How does a binder grip a surface where greasy and charged side chains lie side by side? That is the problem at this largely helical site on a DUF4129 domain-containing protein from a Candidatus Lokiarchaeota archaeon: covering hydrophobic groups pays, while burying unpaired charges costs.

Target sequence: MGLFSKEKEIGFDEKRKKENLKILKKSDRLKEAIAYTYLIYGDLMKEKYKKPRRIYQTIREYAIICVNECGVQPSLIYPFVKRVEDIIYGGKEPTEQEFQNTLNTFSKLYSEIMGKEFNLSG

Starting nanobody: QVQLVESGGGLVQAGGSLRLACIASGRTSSIRAMAWFRQAPGKEREFVAAIIWSDGSTYYGESVKGRFTISRDNAKNTVYLQMNRLKPEDTAVYFCAANVRIGVDDEPFSIFLFWGQGTQVTVSS

Here is the predicted structure of the unmutated complex.
Amino acid sequence: MGLFSKEKEIGFDEKRKKENLKILKKSDRLKEAIAYTYLIYGDLMKEKYKKPRRIYQTIREYAIICVNECGVQPSLIYPFVKRVEDIIYGGKEPTEQEFQNTLNTFSKLYSEIMGKEFNLSG
Amino acid sequence: QVQLVESGGGLVQAGGSLRLACIASGRTSSIRAMAWFRQAPGKEREFVAAIIWSDGSTYYGESVKGRFTISRDNAKNTVYLQMNRLKPEDTAVYFCAANVRIGVDDEPFSIFLFWGQGTQVTVSS
């Protein structure tokens, strides 16, 4: 049996990642919090599907790959990616509401991929 | 934060060359990589080239391999894009982008977080 294949969720340190997001939000570093949220998504895809994002792939190109090669639902990934793109390409610090909206779309995607909730309460 | 300013765009005949520059300022010590992207009218933004700060490794989009060269001048916090044998299909706004260290985590790369305003390159047939 592979030592870590069944326990990839344990190696995916969800608690630490939630702590890091809370630190970024508490420090009013919301653009970085959005980038970190997207990084978490990339880590999920690497861990579950062995499909890491490469530096030369745009956010949109990677989303298309995730749909076509990993079966990620278009109705879940495209709203998330659209919000990330708009914020990152927009050049201004996002509002707390924009961050929360982005996190909401991520949480739906997370639930589909992992079968459990991702939230920052507590 | 990091501010990026592109220059060197313009109008050029097919087969010609241009050299773009991107000067980074602000918290440049956080930069992990810099890249060029481009966006043609009616198209999605496209990766052109990237250079990794730590080891100088370079990456190129398939449509520009062999024609474009990305390079770095560490002393000036500047990256360049040398564009040779230009084609009408290379007409686009070219954006400089920076990938930076996110301060709470040491993960190698996230997305390119900071972007310049872009510089227009027009290649006439």
């Amino acid at each position: 049996m592979g030592l870590f294949s069944k326990e990839k969720e344990i190696g995916f340190d969800e608690k630490r990642k939630k702590e890091n997001l809370k630190i970024l939000k508490k420090s009013d570093r919301l653009k970085e919090a959005i980038a970190y949220t997207y990084l978490i998504y990339g880590d999920l895809m690497k861990e579950k599907y062995k499909k890491p994002r490469r530096i030369y792939q745009t956010i949109r190109e990677y989303a298309i790959i995730c749909v076509n090669e990993c079966g990620v639902q278009p109705s879940l990934i495209y709203p998330f990616v659209k919000r990330v793109e708009d914020i990152i390409y927009g050049g201004k610090e996002p509002t707390e509401q924009e961050f929360q909206n982005t996190l909401n779309t991520f949480s739906k995607l997370y639930s589909e991929i992992m079968g459990k909730e991702f939230n920052l309460s507590g | 934060q990091v501010q990026l300013v592109e220059s060197g765009g313009g109008l050029v005949q097919a087969g010609g060359s241009l050299r773009l520059a991107c000067i980074a300022s602000g918290r440049t010590s956080s930069i992990r990589a810099m890249a060029w992207f481009r966006q043609a009218p009616g198209k999605e933004r496209e990766f052109v080239a990237a250079i990794i700060w730590s080891d100088g490794s370079t990456y190129y989009g398939e449509s520009v391999k062999g024609r474009f060269t990305i390079s770095r001048d560490n002393a000036k916090n500047t990256v360049y894009l040398q564009m040779n044998r230009l084609k009408p299909e290379d007409t686009a706004v070219y954006f400089c982008a920076a990938n930076v260290r996110i301060g709470v985590d040491d993960e190698p790369f996230s997305i390119f977080l900071f972007w310049g305003q872009g510089t227009q390159v027009t290649v006439s047939s």

Every structure and outcome here is a prediction, with no binding experiment behind it. All swaps are in the nanobody, numbered sequentially along its chain, and lie in its CDR3 loop unless noted. Each candidate is built from and compared with the incumbent, the best design so far.

## Positions 59 and 110

What do p.Tyr59Val, in CDR2, and p.Ser110Asp do together? Predicted binding is improved, making this the incumbent. Val59 gives up tyrosine's contact with target Ile55. Asp110 keeps a backbone hydrogen bond to target Arg53 but loses serine's contacts with Ala35 and Leu39. The pose shifts, and binder residues 103 and 104 gain backbone hydrogen bonds to target Glu32 and Asn20. These may outweigh the losses, though neither swap can be credited alone.

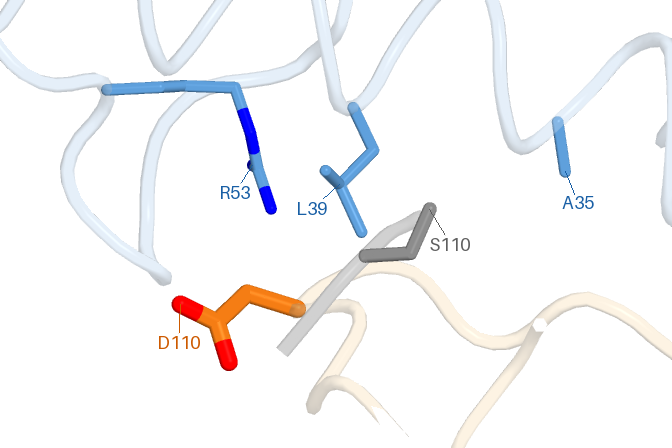
Swap p.Ser110Asp beside target Ala35, Leu39 and Arg53, with the old side chain gray, the new orange and the target blue. Here and below, any dashes link polar atoms that lie close in one sampled model; some don't hold up in repeat predictions, and the text doesn't count them.

## Positions 111 and 113

How do p.Ile111Tyr and p.Leu113Glu fare? They score far below the incumbent, with no reliable pose. Ile111 nestles against target Tyr38, Arg53, Ile59 and Ile88, and Leu113 against Lys31, Ala35 and Ile88. Extra bulk or added charge could disrupt this mostly hydrophobic fit.

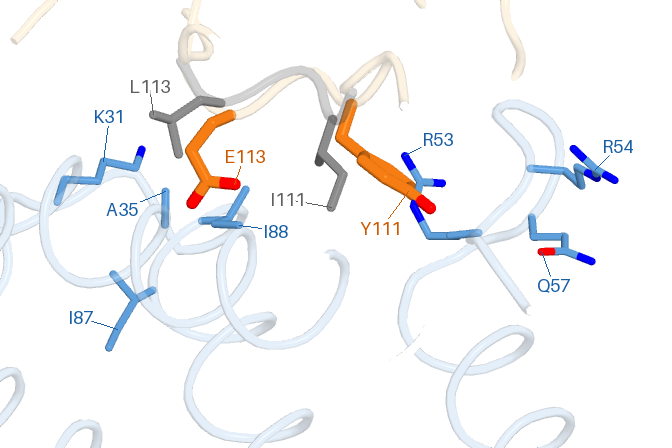
Swaps p.Ile111Tyr and p.Leu113Glu, overlaid on the earlier pose, near target Lys31, Ala35, Arg53 and Ile88.

## Position 110

What about p.Asp110Gln? It is predicted to bind much more weakly. Glutamine retains the backbone bond to target Arg53 and reaches Leu39, but the pose shifts and the bonds from binder residues 103 and 104 vanish. Aspartate may support the loop's arrangement better.

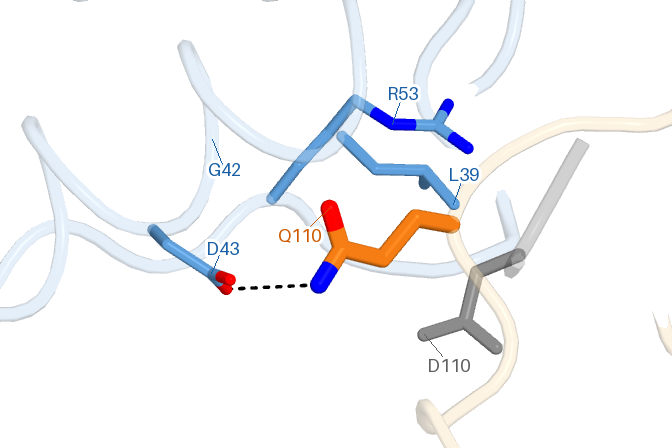
Swap p.Asp110Gln near target Leu39, Asp43 and Arg53.

## Position 103

What follows from p.Gly103Glu? Predicted binding is reduced. Glycine's backbone bond to target Glu32 disappears in a shifted pose, and glutamate only grazes Arg29. An acid may be unwelcome so near Glu32.

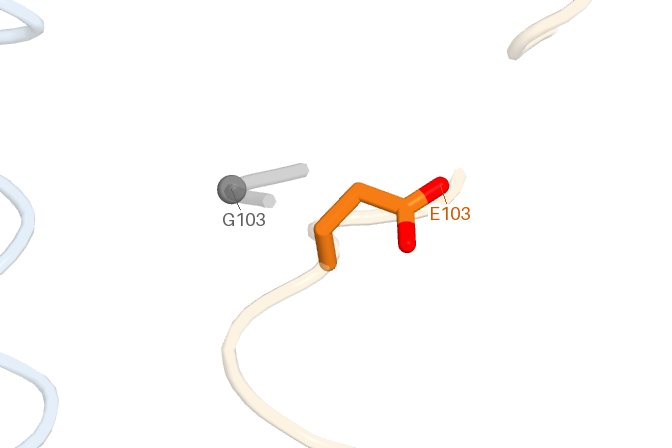
Swap p.Gly103Glu, with the old binder overlaid on the new pose and no target residue near enough to draw.

## Positions 105 and 107

And p.Asp105Ser with p.Glu107Thr? This is a far poorer predicted binder, with no dependable pose. In the incumbent, Asp105 forms a salt bridge with target Arg16, and Glu107 with Lys17. Removing both acids probably leaves this basic patch without partners.

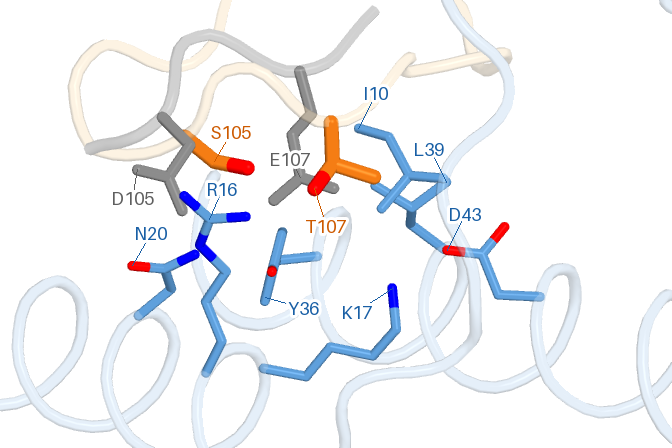
Swaps p.Asp105Ser and p.Glu107Thr near target Arg16, Lys17, Asn20 and Tyr36.

## Position 107

How does p.Glu107Asp compare? It scores far below the incumbent. Aspartate bridges to both target Arg16 and Lys17 and still hydrogen-bonds to Tyr36, but loses glutamate's packing against Tyr36 and Leu39. Binder Ile102 also loses contacts. Side-chain length seems to matter alongside charge.

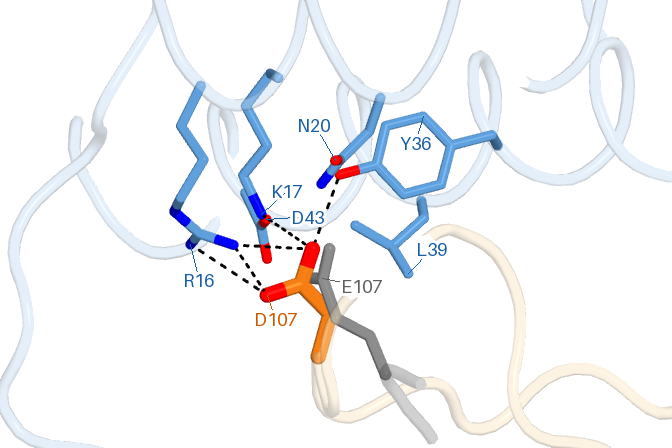
Swap p.Glu107Asp near target Arg16, Lys17, Tyr36 and Leu39.

## Position 108

What does p.Pro108Gly bring? Predicted binding falls sharply. Either residue only brushes target Leu39, yet the pose moves and binder Ile102 leaves Ala35 and Leu39. Proline's rigid ring plausibly holds a loop shape that flexible glycine cannot.

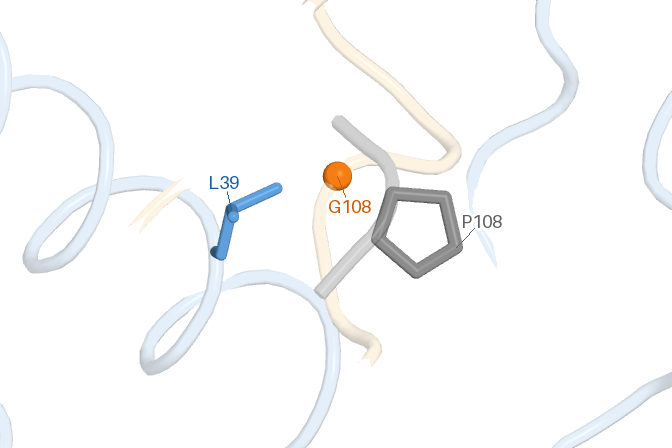
Swap p.Pro108Gly beside target Leu39.

## Position 105

How does p.Asp105Tyr fare? It is predicted to bind far more weakly. The ring rests against target Arg16 and Asn20, replacing a salt bridge and a hydrogen bond. Packing appears a poor substitute for those polar links in this pose.

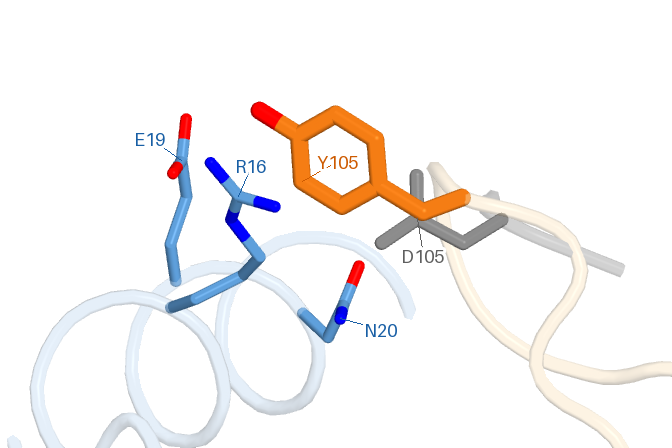
Swap p.Asp105Tyr near target Arg16, Glu19 and Asn20.

## Positions 30, 99 and 103

What comes of p.Ser30Asn, in CDR1, with p.Asn99Leu and p.Gly103Gln? The candidate is a better predicted binder and becomes the incumbent. Residue 30 has no lasting target contact before or after. Leu99 gains a hydrophobic contact with target Ile55, while residue 103 moves its backbone bond from target Glu32 to Arg29. The pose shifts, bringing framework Phe37 and Arg45 onto target Thr58. The swaps' separate contributions are unknown.

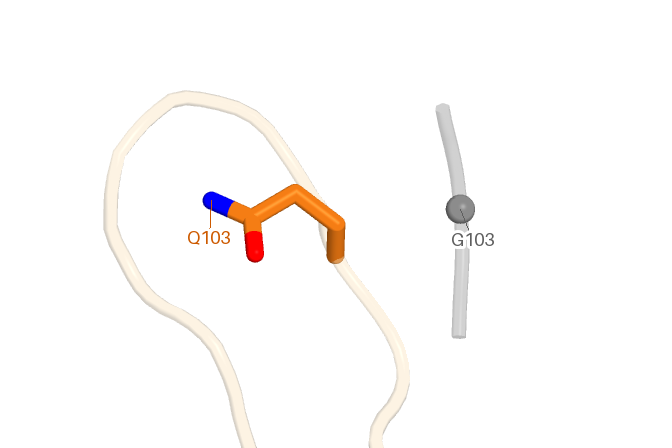
Swap p.Gly103Gln, with the old binder overlaid on the new pose and no target residue within drawing range.

## Leucine at 102

What is the effect of p.Ile102Leu? It is predicted to bind more tightly and takes over as incumbent. Both isomers lie against target Glu32, but binder Val104 now also meets Tyr36. Moving the side chain's branch outward may let the loop settle more closely.

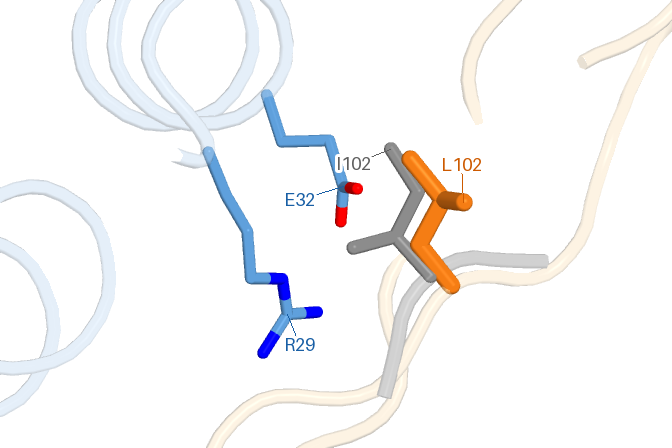
Swap p.Ile102Leu near target Arg29 and Glu32.

## Positions 103, 109 and 113

What about p.Gln103Asp, p.Phe109Ala and p.Leu113Met? Predicted binding is greatly reduced. Asp103 gains a salt bridge to target Arg29, but Ala109 gives up phenylalanine's packing on Tyr36 and Leu39, and residue 113 moves from Lys31 and Ile88 to Glu32 and Ala35. Lost hydrophobic cover may outweigh the new ion pair.

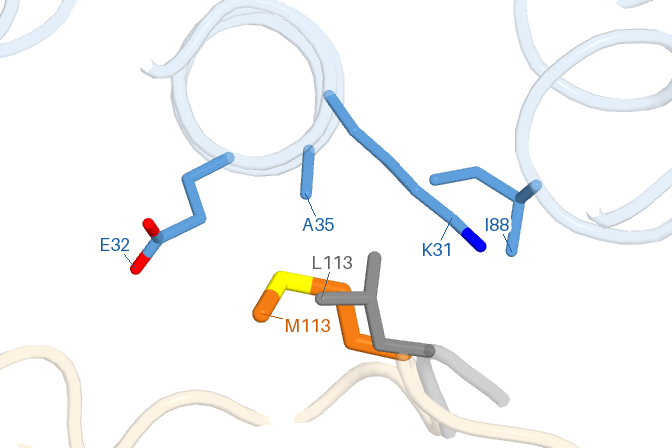
Swap p.Leu113Met near target Lys31, Glu32, Ala35 and Ile88.

## Positions 104, 105 and 113

How do p.Val104Leu, p.Asp105Glu and p.Leu113Lys perform? They score well below the incumbent, in a shifted pose. Residue 104 leaves target Asn20, Ile23, Leu24 and Tyr36 for Ala35 and Leu39. Glu105 bridges to target Arg29, where aspartate was making little contact, while Lys113 loses leucine's hold on Lys31 and Ile88. Again, a salt bridge seems insufficient to repay disturbed packing.

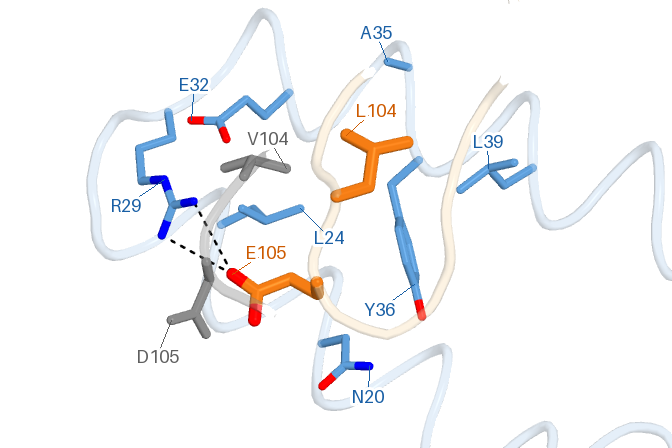
Swaps p.Val104Leu and p.Asp105Glu, with the old binder overlaid on the new pose, near target Asn20, Leu24, Arg29 and Tyr36.

## Glutamine at 107

What does p.Glu107Gln do? It is a poorer predicted binder. Glu107 by now bridges to target Arg16 and Lys17 and hydrogen-bonds to Asn20 and Tyr36. Glutamine, similar in size but neutral, keeps no stable contact, suggesting that charge anchors this side chain.

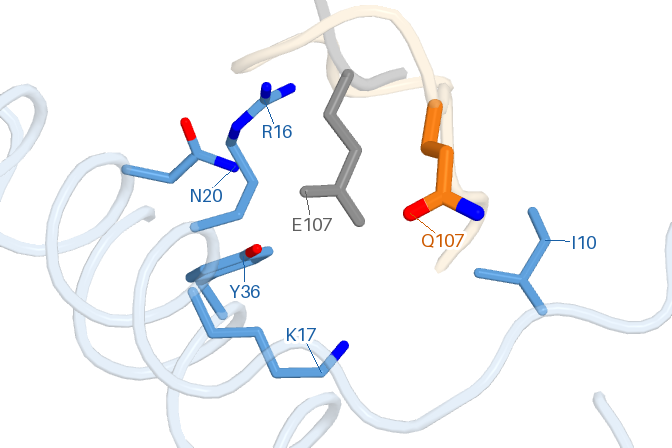
Swap p.Glu107Gln near target Arg16, Lys17, Asn20 and Tyr36.

## Tyrosine at 102

And p.Leu102Tyr? Predicted binding drops steeply. Tyrosine still meets target Glu32, while framework Arg45 loses its backbone bond to Thr58. The ring may be too bulky, but the contacts hardly explain so large a fall.

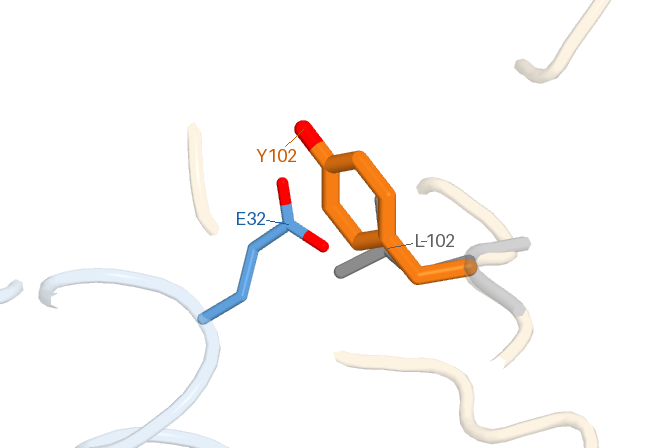
Swap p.Leu102Tyr beside target Glu32.

## Aspartate at 107

How does p.Glu107Asp fare in the current incumbent? It is again predicted to bind far more weakly. Aspartate keeps target Lys17, Asn20 and Tyr36 but misses Arg16, and framework Arg45 loses its bond to Thr58. Different contacts suffer this time, though shorter reach could underlie both results.

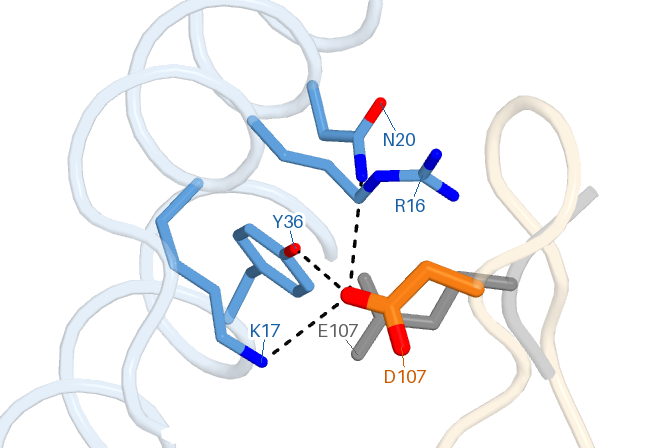
Swap p.Glu107Asp near target Arg16, Lys17, Asn20 and Tyr36.

## Positions 103, 107 and 111

What happens with p.Gln103Gly, p.Glu107Asp and p.Ile111Ser? The candidate scores far below the incumbent and adopts a different pose. Gly103 loses the bond to target Arg29, Asp107 retains only Arg16, and small, polar Ser111 forfeits isoleucine's packing on Ala35 and Leu39. Since p.Glu107Asp alone costs heavily, the other swaps' shares are unclear.

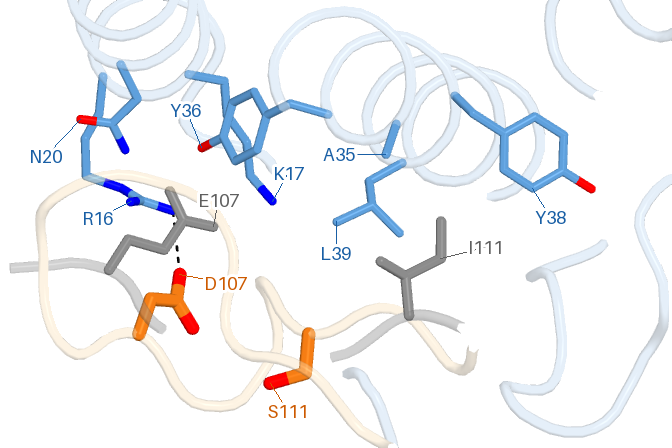
Swaps p.Glu107Asp and p.Ile111Ser near target Arg16, Lys17, Ala35 and Leu39.

## What the target wants

The overall best design carries p.Ser30Asn, p.Tyr59Val, p.Asn99Leu, p.Ile102Leu, p.Gly103Gln and p.Ser110Asp. It is a far better predicted binder than the start, with a confidently modelled interface.

Final nanobody: QVQLVESGGGLVQAGGSLRLACIASGRTSNIRAMAWFRQAPGKEREFVAAIIWSDGSTVYGESVKGRFTISRDNAKNTVYLQMNRLKPEDTAVYFCAALVRLQVDDEPFDIFLFWGQGTQVTVSS

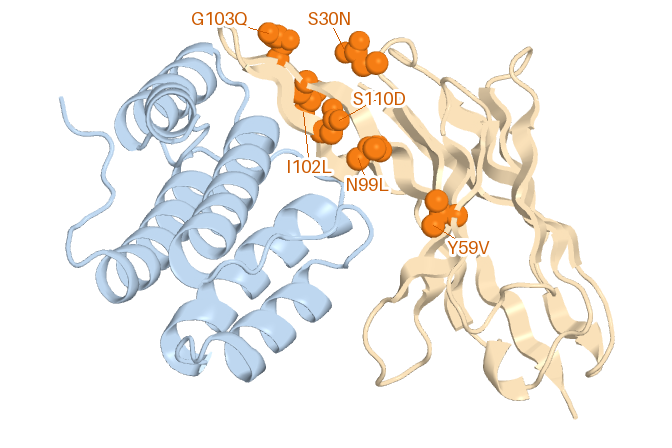
The final complex, with the target pale blue, the binder pale orange and side chains that differ from the start as orange spheres.

The predictions favor glutamate at binder position 107, with both the charge and the reach to engage target Arg16, Lys17, Asn20 and Tyr36. At 102 they prefer leucine to isoleucine or tyrosine. Pro108 and Asp110 appear to support the loop, and Asp105 beats tyrosine in the pose where they are compared.

Hydrophobic side chains carry much of the remaining modelled interface, although their evidence comes from combined swaps. Leu99 covers target Ile55, Val104 covers Ile23 and Leu24, Phe109 and Ile111 share Leu39, and Leu113 meets Ile88. Binder residues 47, 50, 59 and 112 surround target Tyr56, while framework Arg45 and Trp115 rest on Tyr89.

The predictions argue against shortening or neutralizing Glu107, loosening the loop at 108, placing an acid at 103 or a charge at 113, and trading established packing for an extra salt bridge.